# Minibinder substitutions against an EthD domain-containing protein

A helical lysine, with hydrophobic and charged binder side chains gathered around it, is the most distinctive residue of this site on an EthD domain-containing protein from leotiomyceta. All structures and binding effects here are predicted by computation, not measured in a laboratory.

Target sequence: MAATPSKPITTVVSYPSKDPKTGAPLTFNMEYYLSKHMPLIDKVWGKHNMLRWHIHQFPSPDPVTGEAPPYGVQTTIYWETVEDFKAAMADAGSAVTGKDVERFSNVWPVIWTGEVAGSEERGGVEENMKSFVYGEGGL

Starting binder, 82 residues: NRERRRKLRSLRRRARSLKARARRAISDNDLEEMERILEELEDVLDEILDLLMEDPDDDFDELFDQASRIYLDVLREYRARR

This is the structural model for those sequences.
């Protein structure tokens, strides 16, 4: 019987548009985040089967609704298993990645763990046969 | 390559010195020294990371992990005592 791919889990890291305690607007150094913080993340967590990450920067006002979004930046990190995420959190380097937040953001992020409940890629012809909804090859 | 080996030796020496300082600072409950050690370790880790981004290298990779363990130890003790 063929092995069923395990569901990846995600860590969703959301930086509020305002500090919930002080009301101070978010200042976020995207250049540092991309050029220093994410390489640091890759160095520390890559060995723990971190599959991929992606980052959203939310325009304000939102181009569709005209409203201010509640978050300025959001990063989703994909892990092969929950055990991999737990091992990553136990890595001594996670003290370094955690403290590094204050070098690019004045607001501490809101962090949640999610399970991938579904995914779909609408493609052109000849969809990649190695693409998979739940963490195989395509992540 | 000769330059990278010089940097590796220098960074190893700095990390060893910071480890010894960390042990003393923790034993002495010296919070100000712990803060200085954390800042100096951040500089060491930044430099190692830059070198790893230029060219992957197992020796720098290992040193990064060692320095990270020192950093974690000092940070825990600092937070527990502040």
């Amino acid at each position: 019987m063929a092995a069923t791919p395990s569901k990846p889990i995600t860590t969703v890291v959301s930086y509020p548009s305002k500090d919930p305690k002080t009301g101070a607007p978010l200042t976020f150094n995207m250049e540092y985040y991309l050029s220093k913080h994410m390489p640091l993340i890759d160095k520390v967590w890559g060995k723990h089967n971190m599959l991929r990450w992606h980052i959203h920067q939310f325009p304000s006002p939102d181009p569709v609704t005209g409203e201010a979004p509640p978050y300025g930046v959001q990063t989703t990190i994909y892990w092969e298993t929950v055990e991999d995420f737990k091992a990553a959190m136990a890595d001594a380097g996670s003290a370094v990645t955690g403290k590094d937040v204050e070098r690019f953001s004045n607001v501490w992020p809101v962090i949640w763990t999610g399970e991938v409940a579904g995914s779909e890629e609408r493609g052109g012809v000849e969809e990649n046969m190695k693409s998979f909804v739940y963490g195989e090859g395509g992540l | 390559n000769r330059e990278r080996r010089r940097k590796l030796r220098s960074l190893r020496r700095r990390a060893r010195s910071l480890k010894a300082r960390a042990r003393r600072a923790i034993s002495d409950n010296d919070l100000e020294e712990m803060e200085r050690i954390l800042e100096e370790l951040e500089d060491v880790l930044d430099e190692i990371l830059d070198l790893l981004m230029e060219d992957p290298d197992d020796d720098f990779d290992e040193l990064f992990d060692q320095a990270s363990r020192i950093y974690l130890d000092v940070l825990r003790e600092y937070r527990a005592r502040r």

That lysine is the target's K43. It lies in a helical stretch with K36, P39, L40 and V44, while a second helical stretch supplies A92, G93, A95, V96, K99 and R103. The binder meets them with its helices 2 and 3. Every substitution is in the binder and is made on the incumbent, the best design so far.

## L52→S

L52, in helix 2, lies against target K43. The serine variant looks like a worse binder than the incumbent in the prediction and is dropped. S52 hydrogen-bonds to K43, but binder D65 loses its salt bridge to that lysine. A small polar group probably cannot replace leucine's cover of the lysine's hydrocarbon stem.

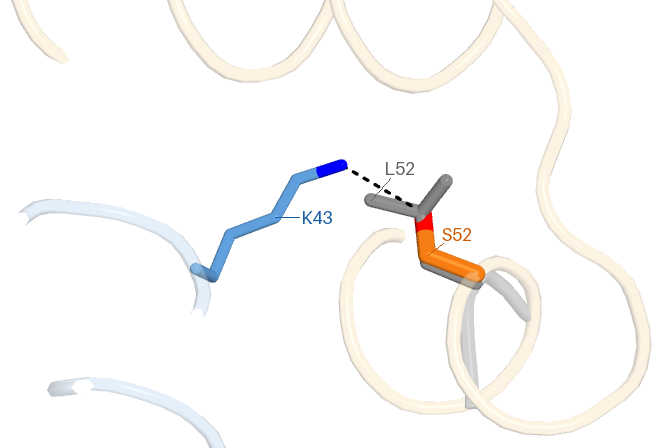
L52→S beside target K43, with the old side chain gray, the new one orange and target residues blue. Each close-up shows one of several predicted models, with close polar atoms joined by dashes; the text counts only contacts that most of the models share.

## L49→F

L49, in helix 2, rests on target P39, L40 and K43. In terms of predicted binding, phenylalanine is an improvement, and this design becomes the incumbent. F49 keeps the same partners, so its broader ring may simply cover them better. Binder E42 gains packing on target K99, while binder Y71 and L75 lose theirs.

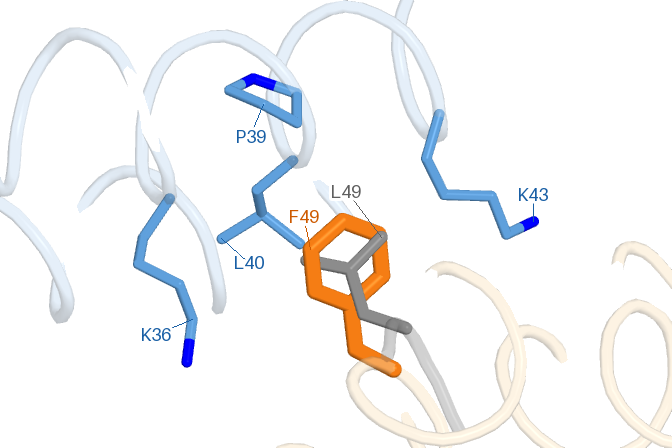
L49→F with target K36, P39, L40 and K43.

## L52→K/S68→P

L52 covers target K43, and S68, in helix 3, touches target A92. The computed effect on binding is a large reduction, so the incumbent stays. No reliable binding arrangement emerges. Lysine could repel K43 and proline could distort helix 3, but their effects cannot be separated.

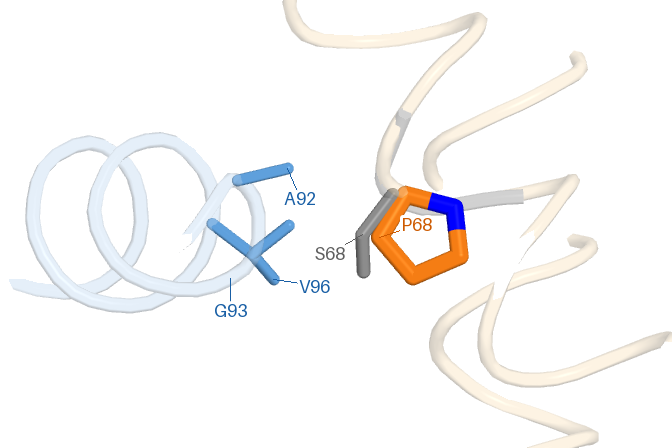
S68→P near target A92, G93 and V96, with the variant laid onto the earlier design's pose.

## F64→W/L72→A

In helix 3, F64 contacts target L40 and K43, and L72 contacts target A92 and A95. With both substitutions, the modelled association seems to improve, and both are kept. W64 also reaches target V44, G93 and V96, spanning the two helical stretches, while A72 retains only A92. The indole's reach may outweigh the losses, which include binder D65's salt bridge to target K47, though this design alone cannot divide the credit.

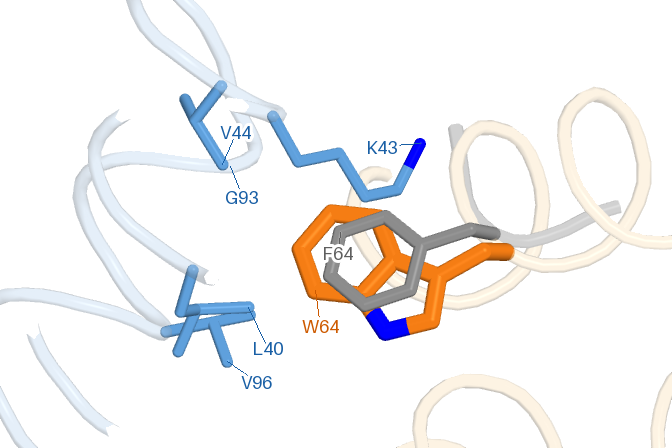
F64→W with target L40, K43, V44, G93 and V96.

## E42→V/M53→Q

In helix 2, E42 forms a salt bridge with target K99, and M53 only grazes target S35, K36 and P39. Predicted binding increases, making this the new incumbent. V42 packs against K99, and Q53 hydrogen-bonds to K36 and the backbone of S35. An amide plausibly suits this polar edge better than methionine, but either substitution could be responsible.

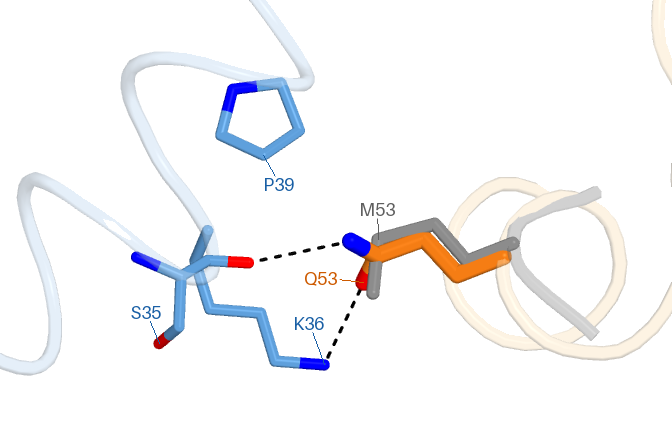
M53→Q with target S35, K36 and P39.

## D46→F

D46, in helix 2, pairs with target R103. The phenylalanine variant is predicted to be a far worse binder than the incumbent and is discarded. The ring contacts target L40, V96, D100 and R103, but the salt bridge is gone. Binder L45 also loses V96, and W64 loses V44 and G93, suggesting that the added bulk unsettles its neighbours.

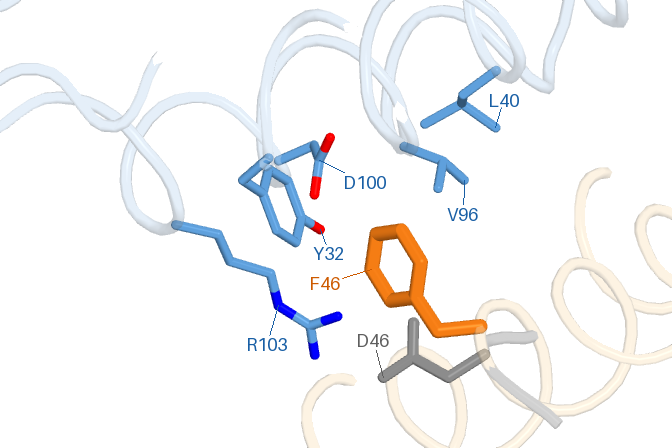
D46→F with target Y32, L40, V96, D100 and R103.

## D50→Y

D50, in helix 2, forms a salt bridge with target K36. For modelled binding, tyrosine is a large step backward, and the incumbent stands. Y50 hydrogen-bonds to target Y32 and R103 and lies against the arginine. The binder shifts, separating F49 from target P39, L52 from K43 and Q53 from S35. The lost charge pair may have helped hold helix 2 in place.

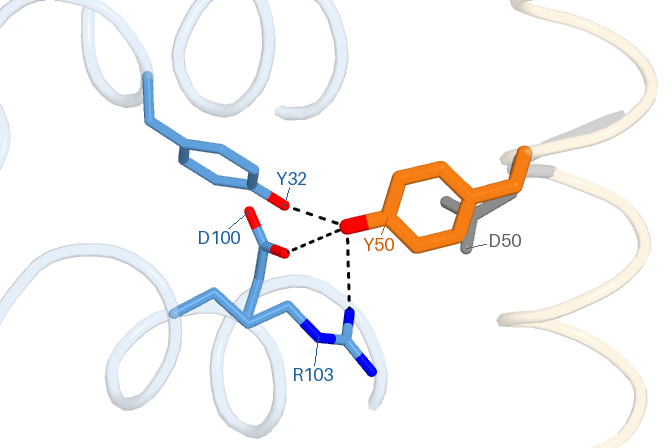
D50→Y near target Y32, D100 and R103, with the old binder laid onto the new pose.

## F49→Q/Q53→F

F49 covers target P39, L40 and K43, while Q53 hydrogen-bonds to target S35 and K36. The expected effect is a large reduction in binding, and neither substitution is kept. Q49 makes only faint contact, and F53 rests on P39 without the hydrogen bonds. The exchange appears to mismatch both spots, putting an amide on the hydrophobic patch and a ring at the polar edge.

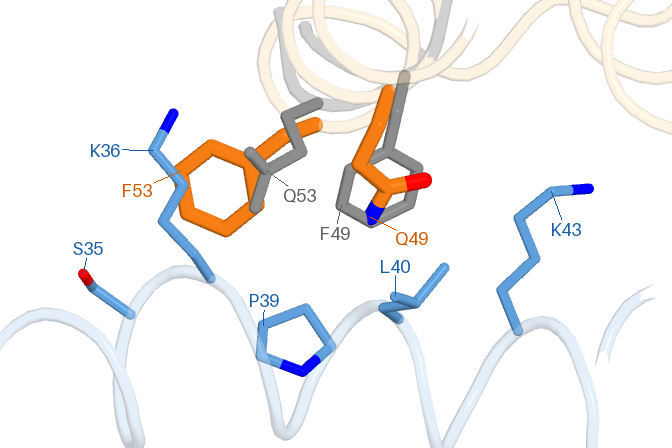
F49→Q/Q53→F with target S35, K36, P39, L40 and K43.

## Y71→D/A72→V

In helix 3, Y71 lies across target A95, V96 and K99, and A72 touches target A92. The predicted association deteriorates sharply, leaving the incumbent in place. The binder sits differently: D71 hydrogen-bonds to the A92 backbone but approaches the like-charged target D91, and V72 meets target K47. Losing the ring's packing is a plausible cause, although valine may contribute.

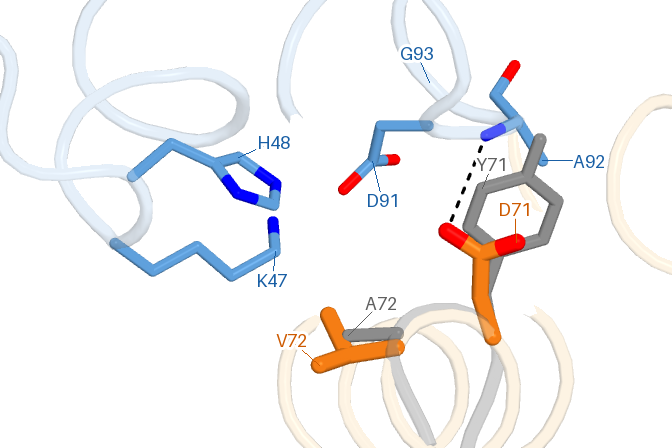
Y71→D/A72→V near target K47, H48, D91, A92 and G93, with the old binder laid onto the new pose.

## Q53→F/S68→R

Q53 hydrogen-bonds to target S35 and K36, while S68 now just brushes target A92, G93 and V96. Computed binding falls steeply, and the pair is rejected. The model finds no dependable placement, so contacts cannot explain the result. In general terms, phenylalanine lacks the amide's hydrogen bonding, and arginine brings bulk and positive charge to an already basic site.

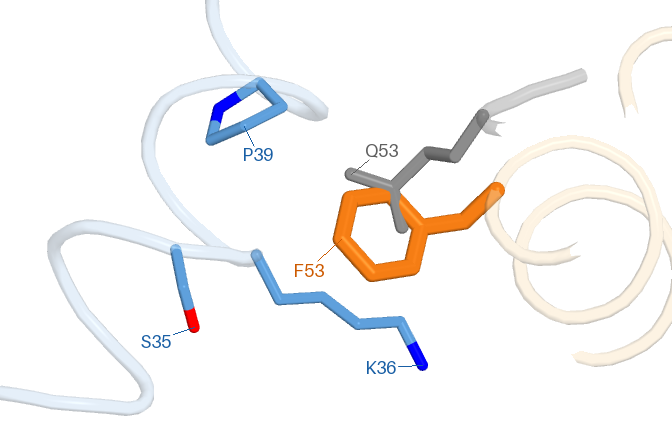
Q53→F with target S35, K36 and P39.

## L45→A/Y71→F

L45, in helix 2, contacts target V96, and Y71 contacts target A95, V96 and K99. This variant looks far worse than the incumbent in predicted binding and is set aside. F71 keeps the tyrosine's partners, whereas A45 scarcely reaches V96. Binder L52 and D65 also lose target K43, despite new salt bridges to target K99 and R103. The shortened leucine is the likelier cause, but the missing hydroxyl is not ruled out.

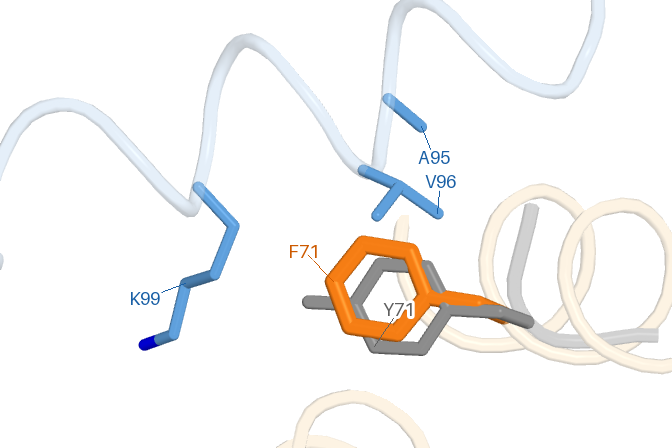
Y71→F with target A95, V96 and K99.

## D65→Y/Y71→W

D65, in helix 3, pairs with target K43, and Y71 rests on target A95, V96 and K99. In predicted binding, the pair is a major step backward and is not carried on. Y65 hydrogen-bonds to target K47 and D91 instead. W71 keeps the same partners, but binder A72 loses target A92. Either the missing salt bridge or the larger rings could be at fault.

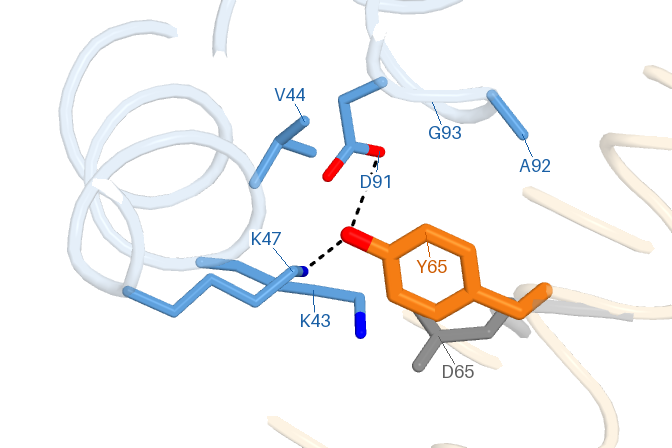
D65→Y with target K43, V44, K47, D91, A92 and G93.

## F49→L/D65→A

F49 sits on target P39, L40 and K43, and D65 offsets the charge of K43. The modelled effect is a large loss of binding, so both original residues stay. L49 misses P39, and A65 has no lasting target contact. Binder Q53 also loses target K36, and W64 loses V96. Reduced packing and the lost charge pair probably both matter.

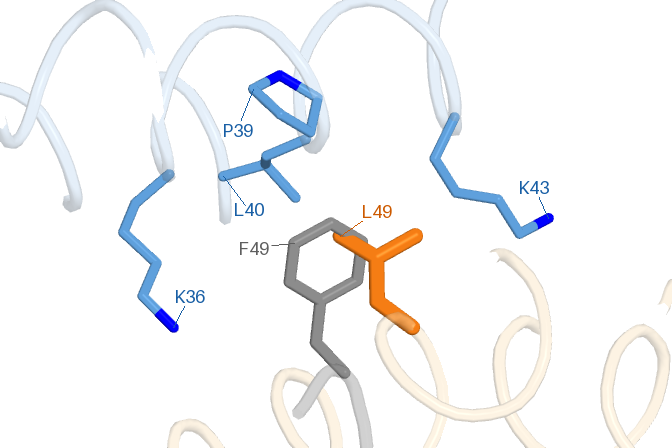
F49→L with target K36, P39, L40 and K43.

## D50→V/S68→M

D50 pairs with target K36, while S68 lightly contacts target A92, G93 and V96. The computed association weakens greatly, and the incumbent holds. M68 settles against A92 and G93, but V50 finds no stable partner. Binder L45, L52 and Q53 lose contacts, and D46 nears the like-charged target D100. As with D50→Y, removing the acid may loosen helix 2, though methionine could share the blame.

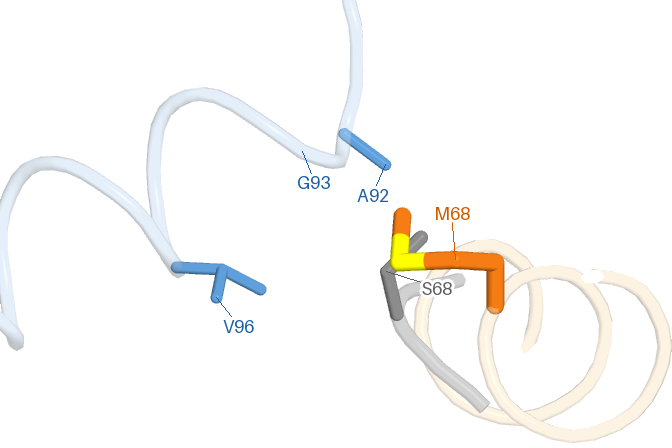
S68→M with target A92, G93 and V96.

## W64→F

W64 spans target L40, K43, V44, G93 and V96. Predicted binding decreases with phenylalanine, so tryptophan stays. F64 reaches only L40 and K43, and binder Y71 loses V96. Because A72 is unchanged, this reversal shows that tryptophan itself is favored, probably for bridging the two helical stretches.

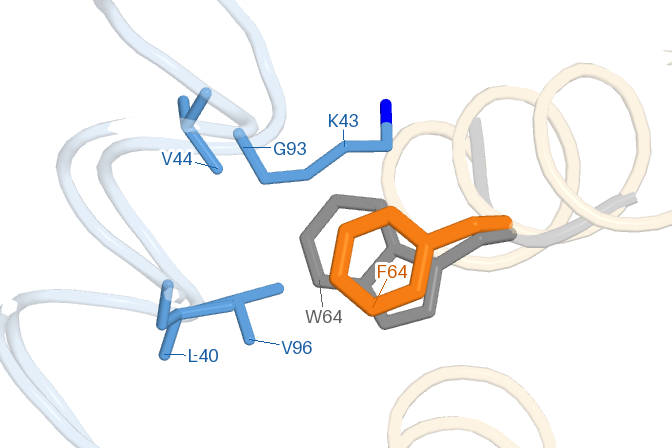
W64→F with target L40, K43, V44, G93 and V96.

## F49→L/D55→E

F49 contacts target P39, L40 and K43, while D55, in a binder loop, has no persistent target partner. The variant is expected to bind far worse than the incumbent and is dropped. L49 again misses P39, binder Q53 loses its hydrogen bonds, and W64 loses target V96. E55 stays clear of the target, so the lost ring is the likelier cause, consistent with the earlier gain from L49→F alone.

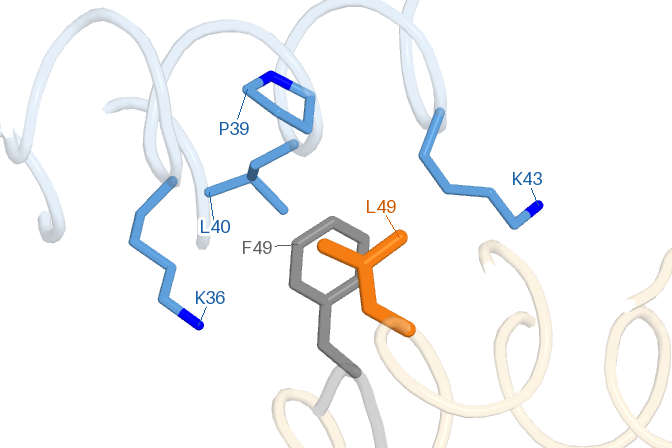
F49→L with target K36, P39, L40 and K43.

## The resulting binder

The best design carries E42→V/L49→F/M53→Q/F64→W/L72→A. It is predicted to bind far better than the starting binder, and its interface is modelled with confidence.

Final sequence: NRERRRKLRSLRRRARSLKARARRAISDNDLEEMERILEELVDVLDEIFDLLQEDPDDDFDELWDQASRIYADVLREYRARR

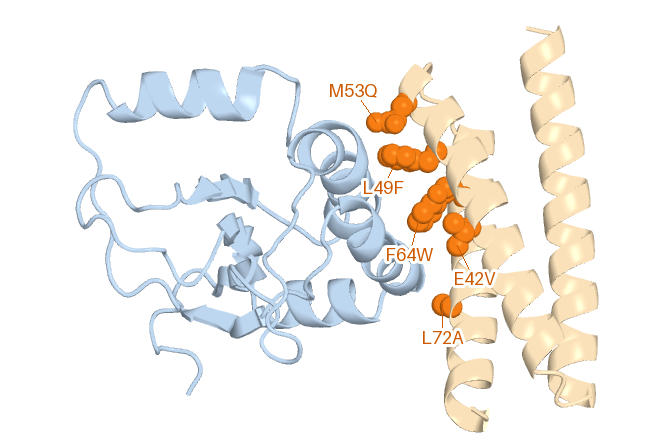
The whole final complex, with the target pale blue, the binder pale orange and side chains that differ from the start as orange spheres.

## What this target wants

The predictions favor large aromatic side chains at two central binder positions: F49 over target P39, L40 and K43, and W64 reaching from L40, K43 and V44 across to G93 and V96. They also favor leucine at binder position 52 against K43. Binder L45 and Y71 cover the area around target V96 and appear worth keeping, although they change only in paired substitutions.

Around this core, the predictions favor acids facing the target's basic residues: binder D46 with R103, D50 with K36 and, less directly supported, D65 with K43, which also pairs with binder D61. Binder Q53 supplies hydrogen bonds at target S35 and K36. V42 and A72 fit the best design, but neither has a separately established benefit.

The predictions argue against trading those acids for aromatic or aliphatic side chains, even where new contacts form, and against shrinking the core residues or making them polar. Proline, arginine and methionine at binder position 68 each appear only in much poorer paired designs, so serine remains the cautious choice there.